Mutating an antibody against an archaeal PemK/MazF toxin

The starting design is an antibody Fv that sits over a loop of an archaeal PemK/MazF family toxin, from a type II toxin-antitoxin system. All structures and binding outcomes here are computed, not measured.

Target: MGQVPVKQGDLLLVPFPFSDQSGRKVRPVIVVSNNSFNKTQDVIVVGVTSNLDGGDIIINPVDVEQGNLYDECCVKVSNILKLDKRLVIKRIGRIKAGLLREIITRIHKILC

Starting design: VH: QLQLQESGPGLVKPSETLTLTCTVSGGSGSITDFIWVWIRQPPGKGLEWIGHINPNGSTNYNPSLKSRVTVSVDTSKNQFSLKLNSVAATDTALYYCARFSYGRERHIEQIWGQGTLVTVSS VL: QSALTQPASVSGSPGQSITISCTGTSSDVGDFPFVSWYQQHPGKAPELMIYKVSRRPSGVSDRFSGSKSGNTASLTISGLQAEDEADYYCSSADYSSPPVFGGGTKLTVL

A model of the two together, with the target as the first chain:
Amino acid sequence: MGQVPVKQGDLLLVPFPFSDQSGRKVRPVIVVSNNSFNKTQDVIVVGVTSNLDGGDIIINPVDVEQGNLYDECCVKVSNILKLDKRLVIKRIGRIKAGLLREIITRIHKILC
Amino acid sequence: QLQLQESGPGLVKPSETLTLTCTVSGGSGSITDFIWVWIRQPPGKGLEWIGHINPNGSTNYNPSLKSRVTVSVDTSKNQFSLKLNSVAATDTALYYCARFSYGRERHIEQIWGQGTLVTVSS
Amino acid sequence: QSALTQPASVSGSPGQSITISCTGTSSDVGDFPFVSWYQQHPGKAPELMIYKVSRRPSGVSDRFSGSKSGNTASLTISGLQAEDEADYYCSSADYSSPPVFGGGTKLTVL
Repeated sequence: MGQVPVKQGDLLLVPFPFSDQSGRKVRPVIVVSNNSFNKTQDVIVVGVTSNLDGGDIIINPVDVEQGNLYDECCVKVSNILKLDKRLVIKRIGRIKAGLLREIITRIHKILC
Repeated sequence: QLQLQESGPGLVKPSETLTLTCTVSGGSGSITDFIWVWIRQPPGKGLEWIGHINPNGSTNYNPSLKSRVTVSVDTSKNQFSLKLNSVAATDTALYYCARFSYGRERHIEQIWGQGTLVTVSS
Repeated sequence: QSALTQPASVSGSPGQSITISCTGTSSDVGDFPFVSWYQQHPGKAPELMIYKVSRRPSGVSDRFSGSKSGNTASLTISGLQAEDEADYYCSSADYSSPPVFGGGTKLTVL
């Protein structure tokens, strides 16, 4: 009973290695897997970074439905990862449904 | 142009509650589109973040002040407020309100008020 | 520990370059993703000079530059001018916590 439920659109802090080799830093991620999948031990996430270069989707404080995001960040939708829920350090918020739909649409474009 | 003006008492007695108001005039955009911040500076000393309110209404406070501080927005009055309970002499400072925008270079903007001095003394 | 350490003062002559350091410790949530630098002239509110480690707001001279290595951020002012004499503060935040400020550095132009 010590694990907080994780839902689609949640913004989490995790030890997330990015493809840019920034290393073992704690980074925000957004849960993109649906809530049926999220009942398992795992979630599928996309990375978030303070580096605004690269032209992916911008997330800022107005896009956060719950919780807190200090400043503008970039969603790196190609940084898709399956993550064991036990690695979640903290749930810091949830994004608005409109931004979540945009992210999922962008993932579809990558895969299809 | 957007202007921020802090107002409130200049003198507050120890153990009382300090209430400051930041009145927002001019400019464009909704007051809830921005991050609103209180920052203070004791005379002759450095800056200290007090707390802020996000567009979604959530707040973040300096942990050393969290038990005593509340910030709020009144959209009908275009006002951003600070409430600090149980003040002591160490709360004597120049208090600033500020509006912070998001971090894209062409959209980065921080607007600060001129500050209001609050002295805590018997 | 989350305290930010700056030198109390630095000085330089007109035309020189100077660097002000801001040193923190790592936290359990990461490094310094959001480092800012502020200039404050006497009697005035602080002005943002650098954000996100190295970015300049519109209107800030390119003589001001920021960098980071490990747990130390640096503000460099090249071509030092008399009006650069001021107090300088770093601040650092992570992705969800409010920023903390360094203690400030008084820059004297000789």

Numbering is sequential along each chain. Antibody residues are marked heavy or light, and all others are the target's.

Heavy Trp49 and light Phe34, Ala93 and Pro99 surround target Tyr70. The second heavy loop hydrogen-bonds to Val64, Gly67 and Asn68, while light Tyr95 rests against Leu13, Pro28, Ser50 and Cys73. Each mutant is compared with the parent sequence, the best design so far.

Problem 1. Consider light valine 29 to aspartate with light alanine 93 to proline. Does this raise, lower or preserve predicted binding?

Solution. It lowers it. Light Val29 grazes Leu13 and Val26 in the parent, and light Ala93 touches Tyr70. The mutant cannot be placed reliably, so its contacts offer no explanation.

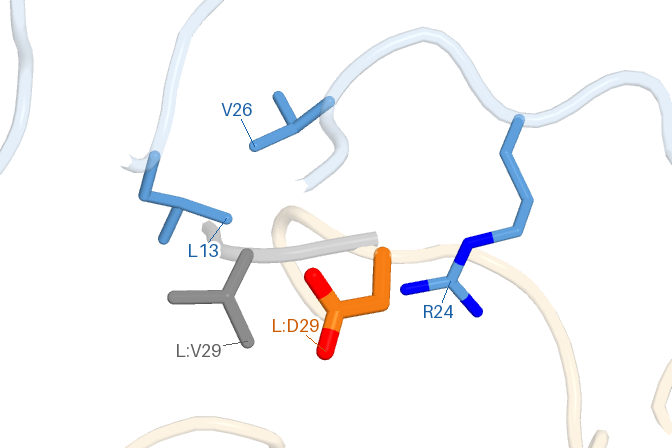
Light valine 29 to aspartate near Leu13, Arg24 and Val26, with the old side chain gray, the new orange and the target blue. Dashes in these pictures mark polar contacts in a single prediction; the description keeps to bonds found in a majority of the models.

Problem 2. Say we change heavy tyrosine 102 to phenylalanine and light glycine 30 to serine. Gain, loss or no real change?

Solution. A predicted gain, and both mutations carry forward. Lacking the hydroxyl, heavy Phe102 keeps nonpolar Pro61 and Val62 but leaves Asn60. Light Ser30 loses glycine's faint touch on Val26. Two hydrogen bonds to Asn68 also disappear, so the contacts do not readily explain the gain.

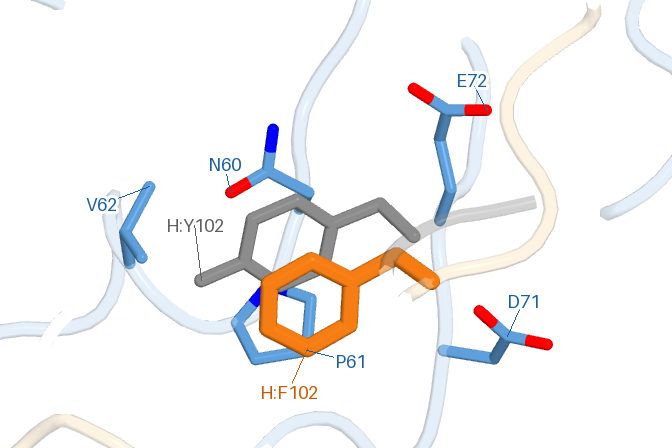
Heavy tyrosine 102 to phenylalanine beside Asn60, Pro61 and Val62.

Problem 3. What do heavy glycine 103 to tyrosine and light aspartate 94 to leucine do to the complex's modelled strength?

Solution. They weaken it. Heavy Gly103 hydrogen-bonds to Asp71 through its backbone, whereas tyrosine only brushes Asn60 and Glu72. Light position 94 skims Tyr70 either way, making the lost bond a plausible cause.

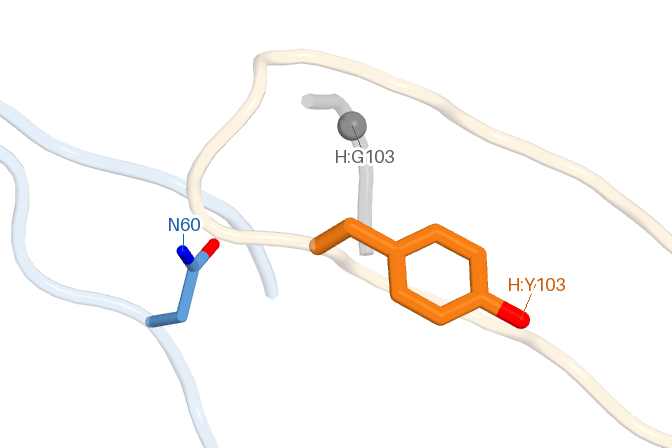
Heavy glycine 103 to tyrosine near Asn60, with the old binder overlaid on the new pose.

Problem 4. Suppose heavy serine 58 to histidine and light tyrosine 95 to arginine are introduced. What happens to binding?

Solution. It is predicted to weaken greatly. In the parent, heavy Ser58 bonds to the Gly67 backbone and light Tyr95 covers a largely nonpolar patch. A charge may suit that patch poorly, but the mutant's pose is too uncertain to tell.

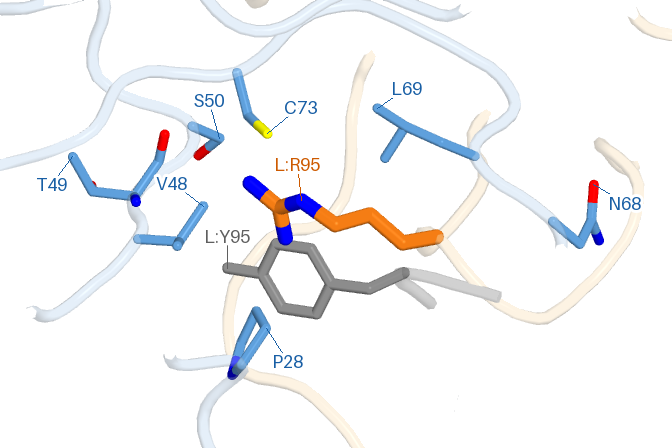
Light tyrosine 95 to arginine near Pro28, Leu69 and Cys73.

Problem 5. With heavy phenylalanine 102 to asparagine and light aspartate 94 to tyrosine, is the mutant predicted to bind less well than the parent sequence?

Solution. Yes, less well. Heavy Asn102 keeps Val62 but loses Pro61, and heavy Trp49 leaves Tyr70. Light Tyr94 gains packing and a hydrogen bond at Val26, apparently too little compensation.

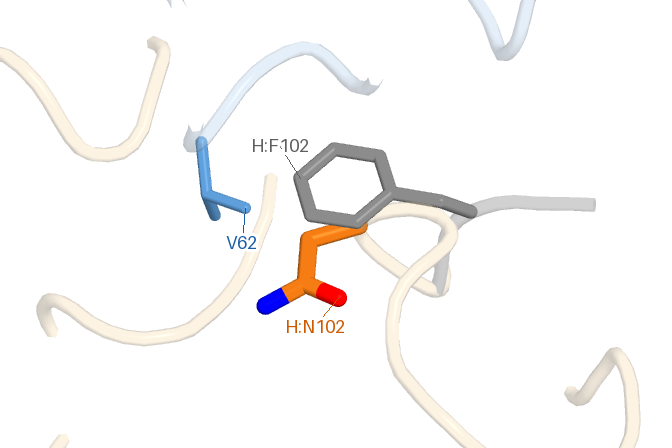
Heavy phenylalanine 102 to asparagine near Val62, with the old binder overlaid on the new pose.

Problem 6. Consider heavy isoleucine 108 to arginine with light serine 96 to aspartate. Does this raise, lower or preserve predicted binding?

Solution. It raises it greatly, and this mutant becomes the parent sequence. Heavy Arg108 forms a salt bridge with Asp71, where isoleucine has no stable contact. Light Asp96 keeps serine's contacts with Asn68 and Ile92 and adds a salt bridge to Lys90. Charge pairing probably explains the gain, though neither mutation is tested alone.

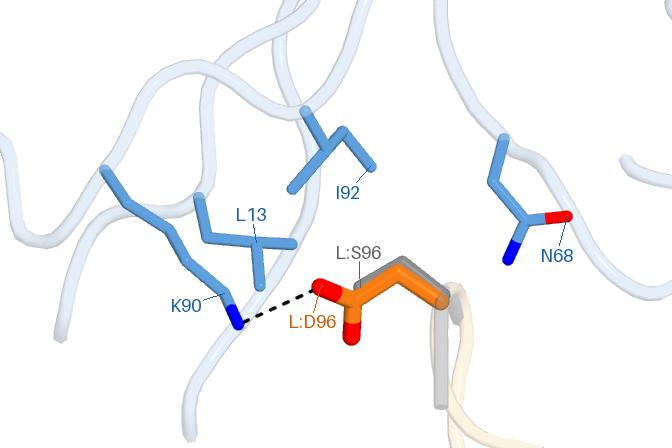
Light serine 96 to aspartate beside Asn68, Lys90 and Ile92.

Problem 7. Say we change heavy glycine 103 to threonine and light valine 29 to aspartate. Gain, loss or no real change?

Solution. A predicted loss. Neither parent residue holds the target steadily, and of the replacements only heavy Thr103 grazes it, at Asn60 and Glu72. The contacts explain little, though the heavy loop may need glycine's flexibility.

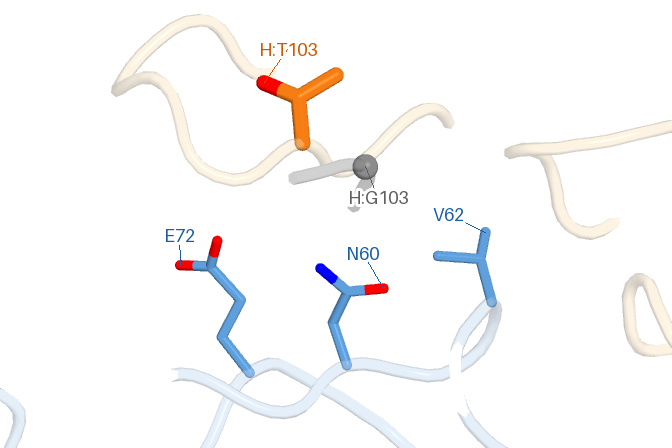
Heavy glycine 103 to threonine near Asn60, Val62 and Glu72.

Problem 8. What do heavy phenylalanine 102 to threonine and heavy arginine 104 to leucine do to the complex's modelled strength?

Solution. They weaken it sharply. Heavy Phe102 lies against Asn60 and Pro61 in this parent, while threonine reaches only Val62. Heavy Leu104 meets Glu72 and Ile58, which arginine merely skims, but this seemingly cannot replace the ring.

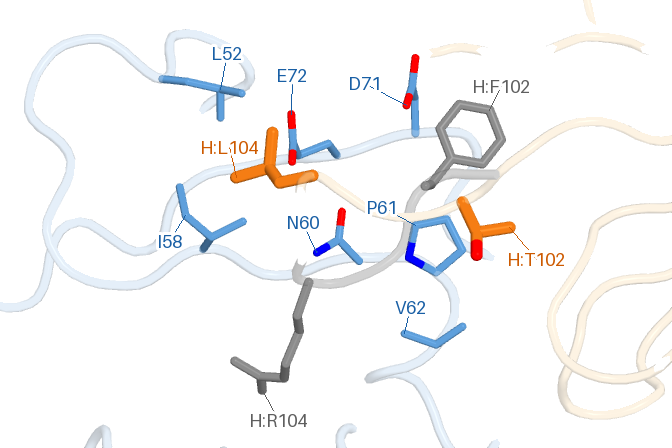
Heavy phenylalanine 102 to threonine and heavy arginine 104 to leucine near Ile58, Pro61, Val62 and Glu72.

Problem 9. Suppose heavy phenylalanine 102 to histidine and light serine 30 to arginine are introduced. What happens to binding?

Solution. Little change is predicted, and the parent sequence stays. Heavy His102 keeps Pro61, trades Asn60 for Tyr70 and Asp71, and bonds to the Tyr70 backbone. Light position 30 has no lasting contact either way. A polar ring seems acceptable at heavy 102.

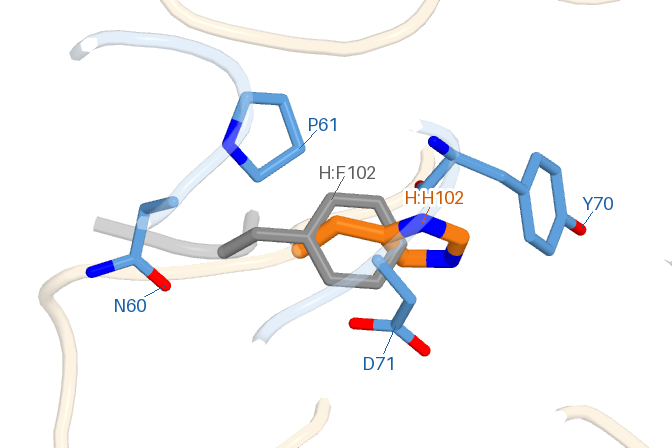
Heavy phenylalanine 102 to histidine among Asn60, Pro61, Tyr70 and Asp71.

Problem 10. With heavy arginine 108 to histidine and light alanine 93 to tyrosine, is the mutant predicted to bind less well than the parent sequence?

Solution. Yes, less well. Heavy His108, probably uncharged, replaces the Asp71 salt bridge with a hydrogen bond. Light Tyr93 still touches Tyr70, but light Phe34 no longer does, which suggests crowding.

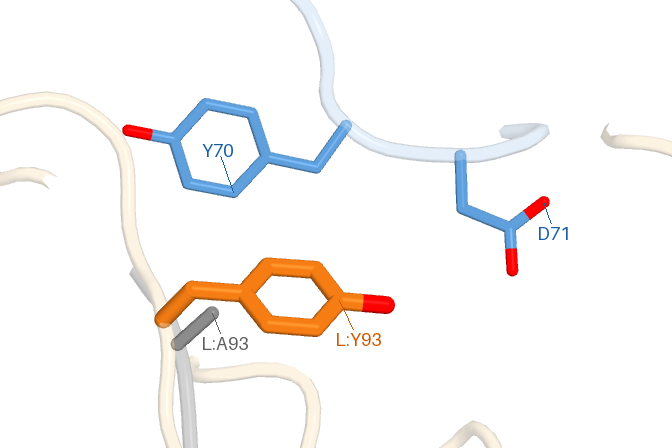
Light alanine 93 to tyrosine beside Tyr70 and Asp71.

Problem 11. Consider heavy arginine 108 to isoleucine with light aspartate 96 to alanine. Does this raise, lower or preserve predicted binding?

Solution. It lowers it greatly. The salt bridges to Asp71 and Lys90 vanish, while light Ala96 retains Asn68 and Ile92. This supports the inference that the charges, taken together, matter.

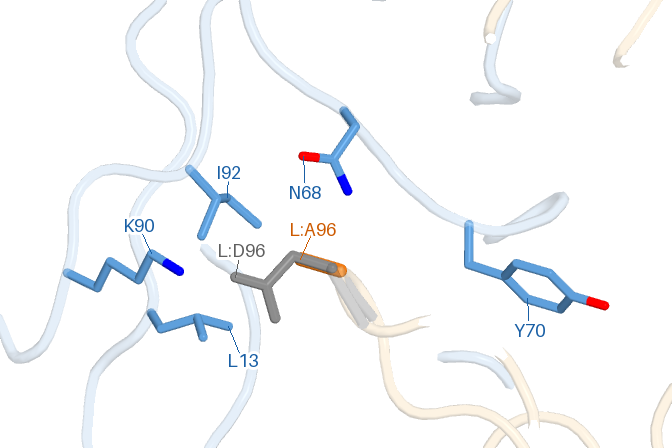
Light aspartate 96 to alanine near Asn68, Lys90 and Ile92.

Problem 12. Say we change light phenylalanine 34 to histidine and light alanine 93 to phenylalanine. Gain, loss or no real change?

Solution. A large predicted loss. Light Phe34 spans Ser50, Tyr70, Asp71 and Cys73, whereas histidine keeps only Ser50. Light Phe93 stays on Tyr70, but light Tyr95 loses its backbone bond there, perhaps displaced by the added bulk.

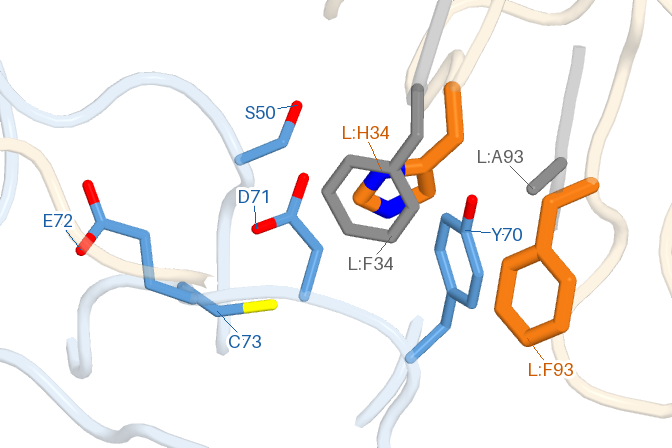
Light phenylalanine 34 to histidine and light alanine 93 to phenylalanine near Ser50, Tyr70 and Cys73.

Problem 13. What do heavy proline 55 to tryptophan and light tyrosine 95 to leucine do to the complex's modelled strength?

Solution. They weaken it severely. Heavy Trp55 gives up proline's fit against Pro61 and Val62. Light Leu95 keeps Pro28 but loses Leu69, Cys73 and the Tyr70 backbone bond. Either loss could be responsible.

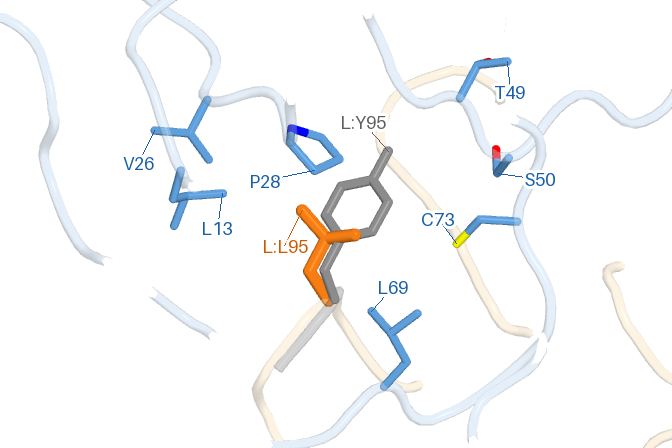
Light tyrosine 95 to leucine near Pro28, Leu69 and Cys73.

Problem 14. Suppose heavy arginine 108 to lysine and light phenylalanine 34 to leucine are introduced. What happens to binding?

Solution. It is expected to weaken. Heavy Lys108 preserves the Asp71 salt bridge, but light Leu34 only brushes Ser50, Tyr70 and Asp71. The missing ring is the likelier cause, although lysine may contribute.

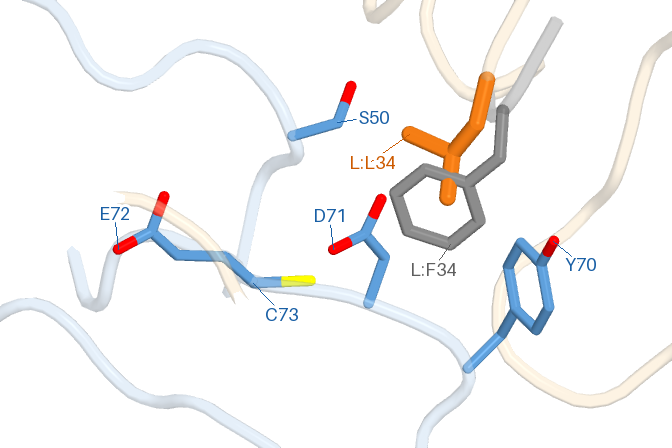
Light phenylalanine 34 to leucine beside Ser50, Tyr70 and Asp71.

Problem 15. With light phenylalanine 34 to tyrosine and light proline 99 to leucine, is the mutant predicted to bind less well than the parent sequence?

Solution. Yes, much less well. Light Tyr34 bonds to the Glu72 backbone but leaves Ser50 and Cys73. Light Leu99 loosens proline's contact with Tyr70, and heavy Trp49 loses its own, suggesting a disturbed enclosure around that ring.

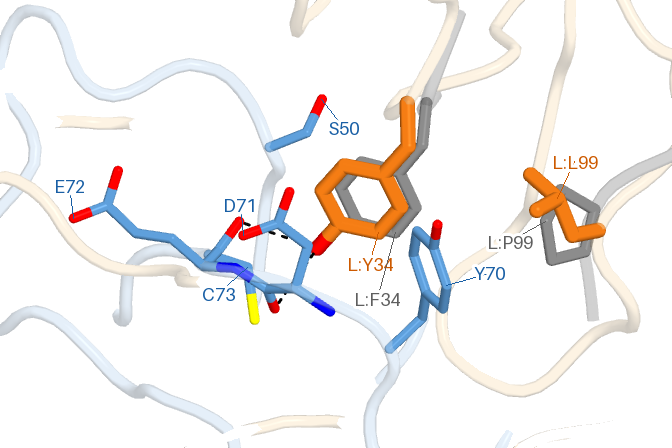
Light phenylalanine 34 to tyrosine and light proline 99 to leucine near Ser50, Tyr70 and Glu72.

Problem 16. Consider heavy serine 58 to leucine with light tyrosine 95 to phenylalanine. Does this raise, lower or preserve predicted binding?

Solution. It lowers it. Heavy Leu58 touches Gly67 without serine's hydrogen bond. Light Phe95 keeps Pro28 and Cys73 but loses Leu69 and the Tyr70 backbone bond. That bond does not use the hydroxyl, so its loss suggests a shifted loop.

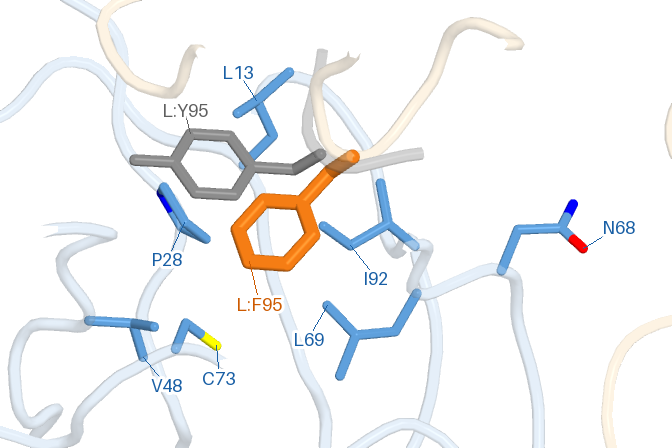
Light tyrosine 95 to phenylalanine near Pro28, Leu69 and Cys73.

The best design overall is the mutant from Problem 6. It carries heavy Phe102 and Arg108 with light Ser30 and Asp96. It is predicted to bind far better than the start, with moderate confidence in the modelled interface.

Final design: VH: QLQLQESGPGLVKPSETLTLTCTVSGGSGSITDFIWVWIRQPPGKGLEWIGHINPNGSTNYNPSLKSRVTVSVDTSKNQFSLKLNSVAATDTALYYCARFSFGRERHREQIWGQGTLVTVSS VL: QSALTQPASVSGSPGQSITISCTGTSSDVSDFPFVSWYQQHPGKAPELMIYKVSRRPSGVSDRFSGSKSGNTASLTISGLQAEDEADYYCSSADYDSPPVFGGGTKLTVL

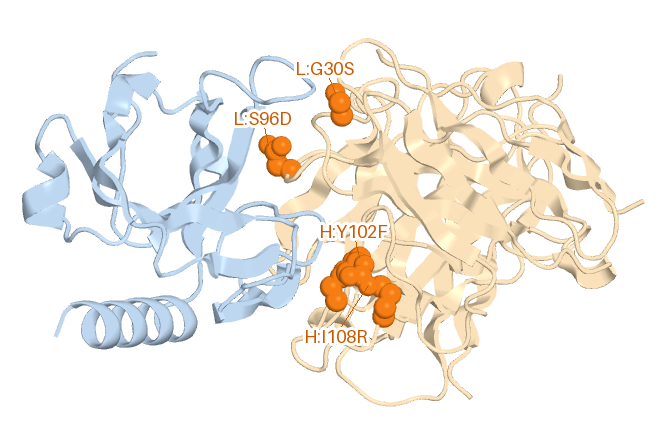
The final complex, target pale blue and binder pale orange, with side chains that differ from the start as orange spheres.

The predictions favor complementary charges, with arginine at heavy 108 facing Asp71 and aspartate at light 96 facing Lys90. They also favor enclosing Tyr70 with heavy Trp49 and light Phe34, Ala93 and Pro99, while light Tyr95 covers Pro28, Leu69 and Cys73. Near Pro61 they prefer proline at heavy 55 and a phenylalanine or histidine ring at heavy 102. Small polar residues at heavy 54, 56 and 58 supply hydrogen bonds to the target loop.

Because the mutations come in pairs, each single-position preference is an inference. On that evidence, the predictions favor keeping both salt bridges and avoiding bulk at light 93, replacement of heavy Gly103, and substitutions at light 34 or 95, even conservative ones.